Side-chain substitutions in a nanobody directed against a fungal ferroxidase

A tryptophan lies on the β-sheet face of the target, a ferroxidase from Agaricomycetes, with an arginine nearby and an acidic edge across the sheet. All structures and binding effects described here come from computation, not from experiment.

Target: MYSELPIERYHAISDATMDTMLDNLENLLDDLGKSEFEVEYSSGVLTLILGEHGTYVINKQPPNKQIWLSSPFSGPKRYDYEPEKDNWYYARDGRALGDLLNEELSKALDRKVDLGLSDVSSL

Starting nanobody: QVQLQESGGGLVQAGGSLRLSCAASGNISSSIYSGWYRQAPGKERELVASISSRGRTYYADSVKGRFTISRDNAKNTVYLQMNSLKPEDTAVYYCAALVLERDEDDPGGFTVKEYWGQGTQVTVSS

This is the structural model for those sequences.
């Protein structure tokens, strides 16, 4: 059993996570039809602009093999890949990245949001 | 740090045109969003138009078809072309930008900084 995630596997899982997030956010924003909302992904950094709700920044952090989040609602969080649960978790609160985002976005946008961020090695 | 400076405001007759400019110092070319807001006396500030780093634009319904936002990256400047002006367009117009910056406390992380200009008065007389 390896005690550390190989960097190539980190990139595979994290890239799939970011691409899935982008796809589902693009569909969400298209469905909402608010052109002042914007999502962009470049060079491992995803920005989600939600007008007066604020702006998320979500980025890959390869040196730590993490995904980092800056939430306009809950502040900074740093997620590790947990192989047993096949998901990204923040050790300090025990929550999955997808669960946090689904909850915050659902409240902010007053609708059910599901970014599909589970079983992340299979994305 | 980024500093924004508006220009191009003034007094104009109804039906006329003005072009507002928002010149930036610093690294505005890395902004993820630029926008024009306005605030009329006794009213809340409202978003008028915006442009993303990829060129996606937004316009408030009250100005759609009359106002055009654009960006010249070589000059670090965002423009608002205002045509067919009406007295209800009278307001102070503000330029704003959101800039992605590295987090000083976490060098591999990012924050978004919000920058505003000082405002330029637009007055439309009948």
């Amino acid at each position: 059993m390896y005690s550390e995630l190989p960097i190539e596997r980190y990139h595979a899982i994290s890239d799939a996570t970011m691409d899935t997030m982008l796809d589902n956010l693009e569909n969400l924003l298209d469905d909402l039809g608010k052109s002042e909302f914007e999502v962009e992904y470049s060079s491992g950094v995803l920005t989600l602009i939600l007008g007066e709700h604020g702006t998320y920044v979500i980025n890959k952090q390869p040196p730590n093999k993490q995904i980092w989040l800056s939430s306009p609602f809950s502040g900074p969080k740093r997620y590790d890949y947990e192989p047993e649960k096949d998901n990204w978790y923040y050790a300090r609160d025990g929550r999955a990245l997808g669960d946090l985002l689904n909850e915050e976005l659902s409240k902010a946008l007053d609708r059910k949001v599901d970014l599909g961020l589970s079983d992340v090695s299979s994305l | 740090q980024v500093q924004l400076q508006e220009s191009g405001g003034g007094l104009v007759q109804a039906g006329g045109s003005l072009r507002l400019s928002c010149a930036a110092s610093g690294n505005i070319s890395s902004s993820i969003y630029s926008g024009w807001y306005r605030q009329a006396p006794g009213k809340e500030r409202e978003l008028v138009a915006s442009i993303s780093s990829r060129g996606r634009t937004y316009y408030a319904d009250s100005v759609k078809g009359r106002f055009t936002i654009s960006r010249d990256n070589a000059k670090n400047t965002v423009y608002l072309q205002m045509n067919s002006l009406k007295p209800e367009d009278t307001a102070v117009y503000y330029c704003a930008a959101l800039v992605l910056e590295r987090d000083e406390d976490d060098p591999g992380g990012f924050t978004v900084k919000e920058y505003w200009g000082q405002g330029t008065q637009v007055t439309v007389s009948s």

Numbering runs sequentially along each chain, without an antibody scheme. Substitutions are always in the binder, and each variant is compared with the template, the best design so far.

The S52P, Y58R and L100F form of the binder is predicted to grip the target less tightly. In the template, CDR2 residues S52 and Y58 graze target E38 and rest on target S35, respectively, while L100 in CDR3 covers target V45 and V57. The variant has no reliable pose, and no single substitution can be blamed.

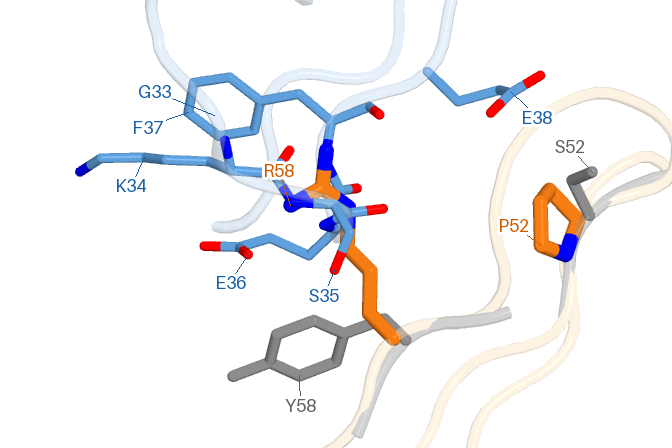
Y58R and S52P overlaid on the earlier pose near target residues G33 to E38, with old side chains gray, new ones orange and the target blue. Here and below, any dashes link polar atoms that lie close in one sampled model; the text counts only contacts that most of the models share.

The V112L variant is predicted to bind the target worse. V112 in CDR3 lies against target T55, whereas the leucine variant cannot be placed with confidence. Room for a longer side chain may be limited here.

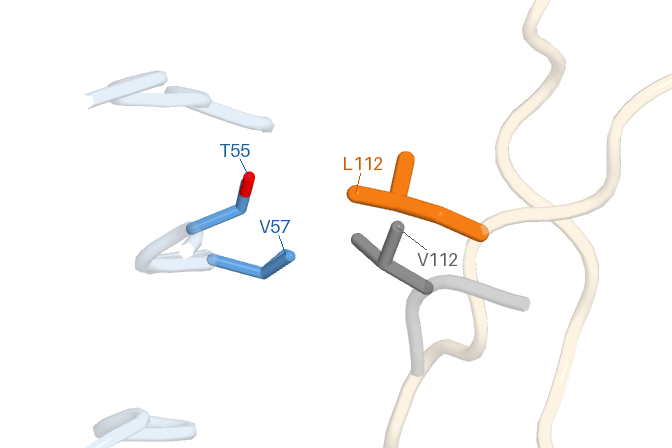
V112L beside target T55 and V57.

There is reason to expect that R56D makes binding neither stronger nor weaker. The CDR2 arginine forms a salt bridge with target E38; the aspartate only brushes target T55, in a different pose. That rearrangement may offset the lost charge pair. The template keeps R56.

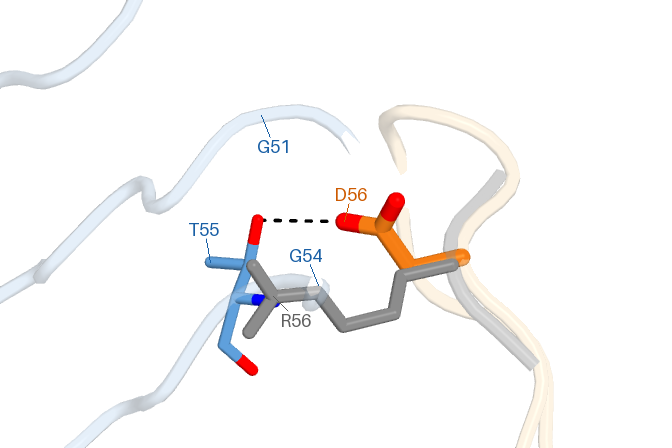
R56D near target G51, G54 and T55, with the old binder overlaid on the new pose.

Following Y33V and T57I, the target is predicted to be bound better than by the template. In CDR1, Y33 scarcely reaches target I49, whereas the compact valine rests on target T55. Position 57 in CDR2 makes no steady contact either way. The pose shifts, moving binder I32 from target I49 to V57 and binder Y58 from target S35 to G51 and E52. Both substitutions are retained, their separate effects unknown.

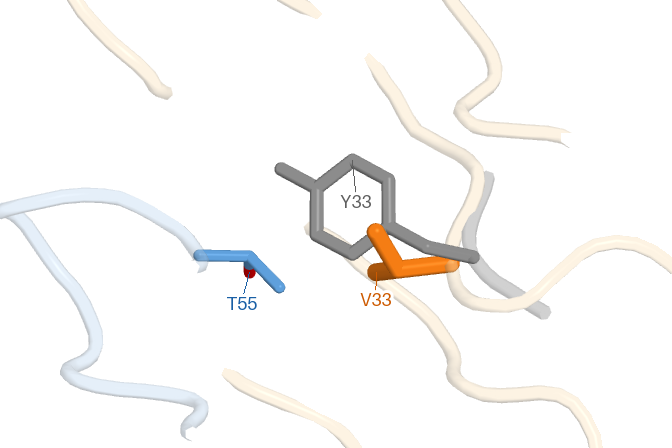
Y33V beside target T55, with the old binder overlaid on the new pose.

Relative to the template, V112P gives a better predicted binder and is carried forward. Valine now lies against target V57 and S70, as does proline. Elsewhere in CDR3, D103 gains contact with target W68 and a salt bridge to target R78. Proline restricts the backbone and may hold the loop in a favorable shape.

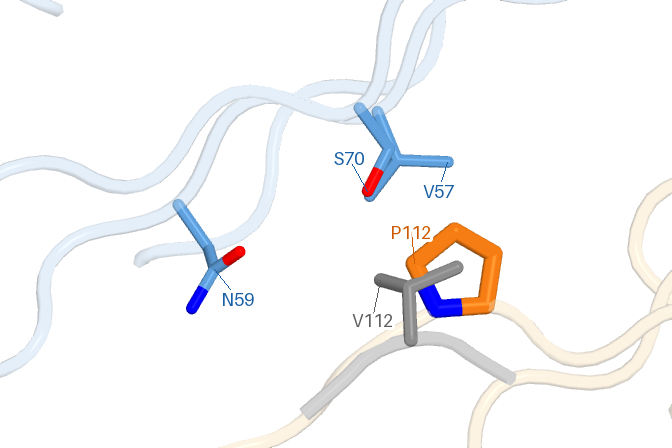
V112P with target V57, N59 and S70.

The G109L form is predicted to grip the target far less tightly. The CDR3 glycine makes a backbone hydrogen bond to target Q61; leucine instead meets target W68 and P76. The pose shifts, and binder R54, R56 and Y58 lose contacts with target E38, S35 and E52, respectively. The branched side chain may fit awkwardly, although the contacts alone do not explain so large a drop.

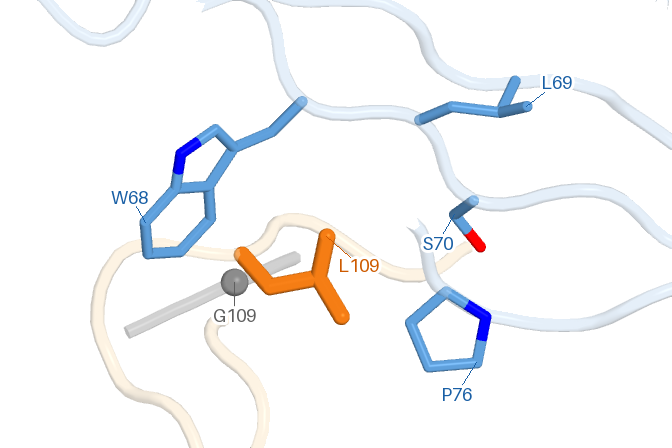
G109L with target W68, L69, S70 and P76, the old binder overlaid on the new pose.

The S53R, G109M and F110L variant is predicted to bind the target better and becomes the template. S53 in CDR2 has no steady partner, but arginine forms a salt bridge with target E40. Methionine gives up the glycine's bond to target Q61 and spreads over target W68, S70, P76 and R78. F110 only skims target N59, Q61 and W68, while leucine settles on the nonpolar target pair V45 and V57. The pose shifts with the same CDR2 losses seen for G109L. Flexible, unbranched methionine may suit this patch better than leucine, but none of the three substitutions is tested alone.

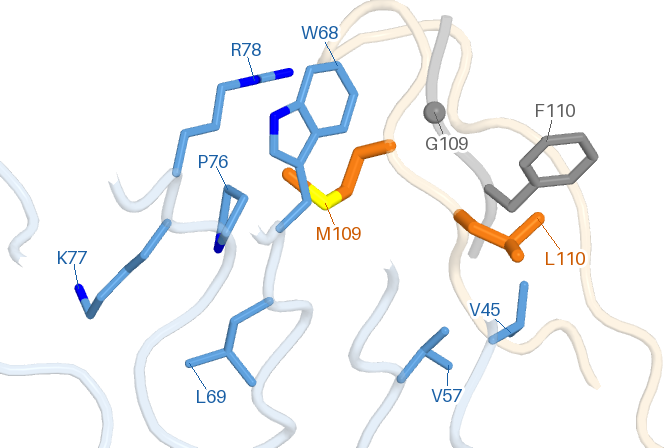
G109M and F110L with target V45, V57, W68, P76 and R78, the old binder overlaid on the new pose.

There is reason to expect that P112A makes binding stronger, and it is retained. In the current pose, proline and alanine both sit against target T55, so the contacts offer no explanation. Together with the leucine result, this suggests that a compact side chain matters more here than rigidity.

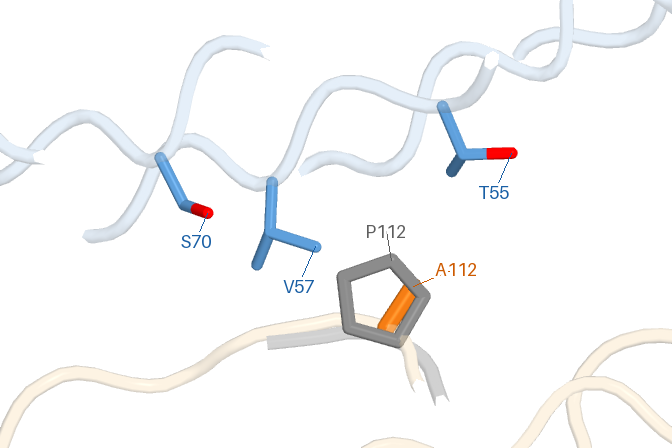
P112A with target T55, V57 and S70.

Following D106I, the target is predicted to be bound worse than by the template. The CDR3 aspartate forms a salt bridge with target R78, whereas isoleucine finds no steady partner. The pose shifts, and binder I32 and V33 leave target I49. Loss of the charge pair is the likely cost.

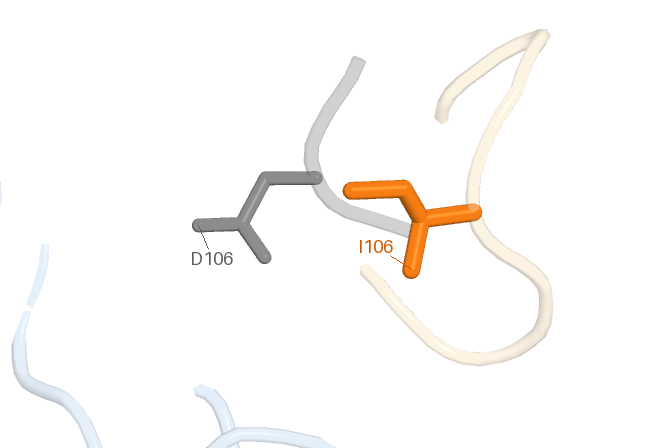
D106I, with the old binder overlaid on the new pose and no target residue close enough to draw.

Relative to the template, D106R gives a far poorer predicted binder. The salt bridge again disappears, and arginine makes only glancing contact with target P76 and R78. Repulsion from R78 plausibly makes a positive charge more costly than a neutral side chain. D106 stays.

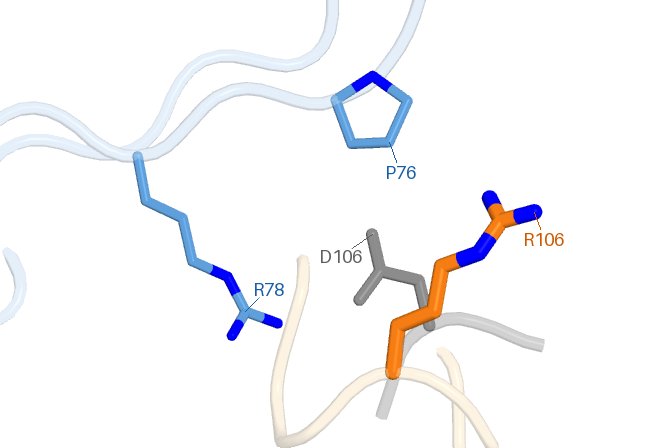
D106R with target P76 and R78.

The S34T form is predicted to grip the target just as tightly. Neither residue at this CDR1 position makes steady contact with the target, so the extra methyl group apparently has little to act on. Serine is kept.

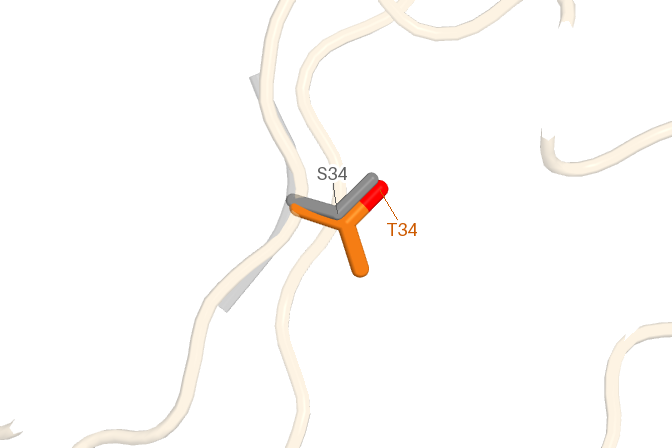
S34T, with no target residue close enough to draw.

The T111V variant is predicted to bind the target about as well. T111 in CDR3 rests on target S70, and the similarly shaped valine lightly touches target V57 and S70. The hydroxyl seems dispensable in this template, which remains unchanged.

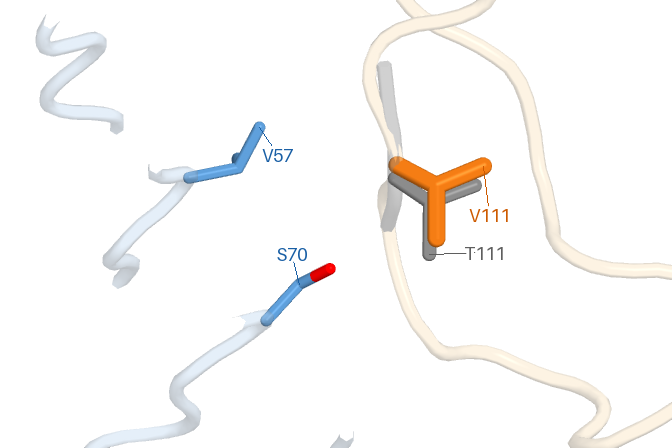
T111V with target V57 and S70.

There is reason to expect that L110P makes binding much weaker. Leucine covers target V45 and V57; proline keeps V57 but trades V45 for the polar target N59. Its short ring probably covers the nonpolar patch poorly and may distort CDR3.

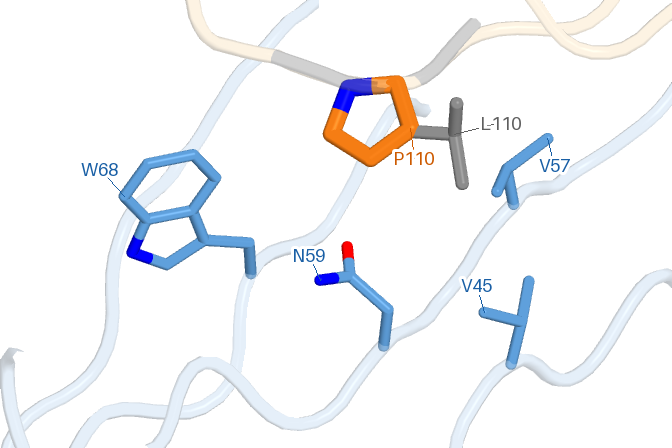
L110P with target V45, V57, N59 and W68.

Following S31I and I32L, both in CDR1, the target is predicted to be bound better than by the template. Position 31 has no steady contact before or after. I32 touches target T47 and I49, and leucine retains only T47. Some nonpolar contacts elsewhere are lost, but binder R56 gains hydrogen bonds to the backbone of target S35 and F37. The benefit may therefore be indirect, and it cannot be assigned to either substitution. Both are carried forward.

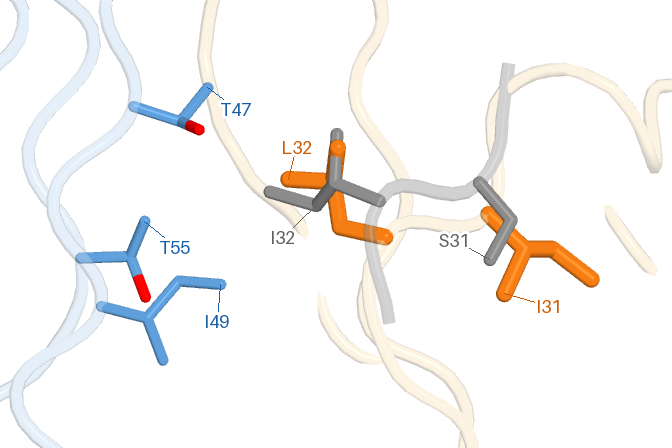
I32L and S31I with target T47, I49 and T55.

Relative to the template, L98H gives an equivalent predicted binder and is not adopted. The CDR3 leucine lies on target I49 and T55; histidine contacts target G54 and T55 and hydrogen bonds to the latter. Binder L47 gains a backbone hydrogen bond to target E52, while binder T111 loses its hydrogen bond to target S70. These exchanges appear to cancel.

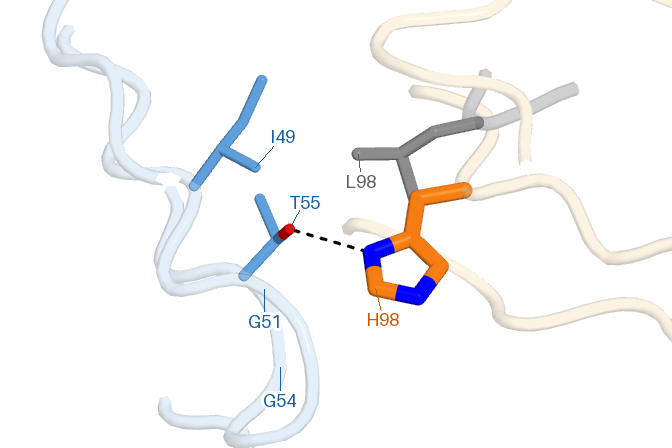
L98H with target I49, G51, G54 and T55.

The V33K form is predicted to grip the target just as tightly. Valine now hardly touches target I49, while lysine reaches the backbone of target E36 with a hydrogen bond. The cost of ordering a flexible side chain may offset that bond, and valine is kept.

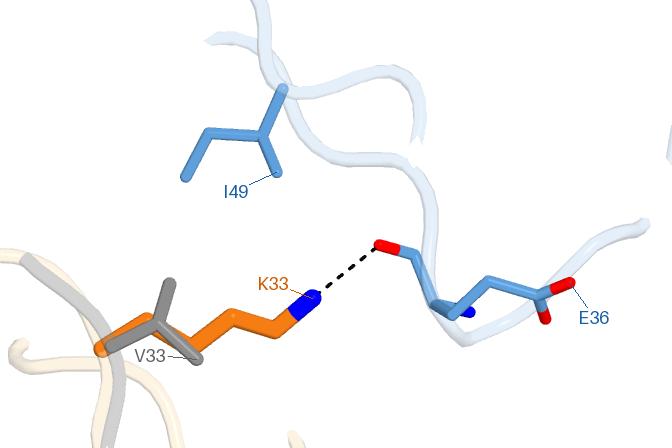
V33K with target E36 and I49.

The best design overall carries S31I, I32L, Y33V, S53R, T57I, G109M, F110L and V112A. It has a confidently modelled interface and is predicted to bind far better than the starting nanobody.

Final nanobody: QVQLQESGGGLVQAGGSLRLSCAASGNISSILVSGWYRQAPGKERELVASISRRGRIYYADSVKGRFTISRDNAKNTVYLQMNSLKPEDTAVYYCAALVLERDEDDPGMLTAKEYWGQGTQVTVSS

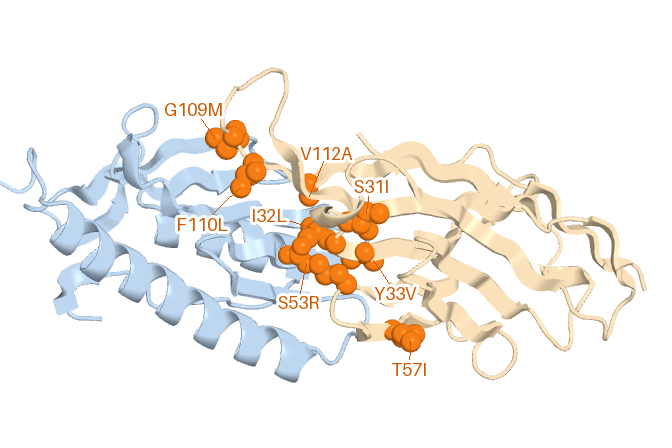
The final complex, with the target pale blue, the binder pale orange and side chains that differ from the start as orange spheres.

For this target, the predictions favor complementary charges around a nonpolar center. At the acidic edge, binder R53 pairs with target E40, R54 pairs with target E38, and R56 bonds to the backbone of the target loop at K34, S35 and F37, although the early R56D variant holds its own in another pose. Across the sheet, target R78 calls for an acidic residue at binder position 106, where isoleucine and especially arginine fare worse.

Between these, the favored design places binder L32 on target T47, L98 on target I49 and T55, L100 on target V57, L110 on target V45, and flexible M109 over target W68 and P76, though L32, M109 and L110 enter only alongside other substitutions. Position 112, against target T55, does best with a small side chain. Binder positions 33, 34, 98 and 111 tolerate the alternatives tried in the later templates. The predictions argue against leucine at 112, leucine introduced alone at 109, proline at 110 and, above all at 106, a positive charge facing target R78.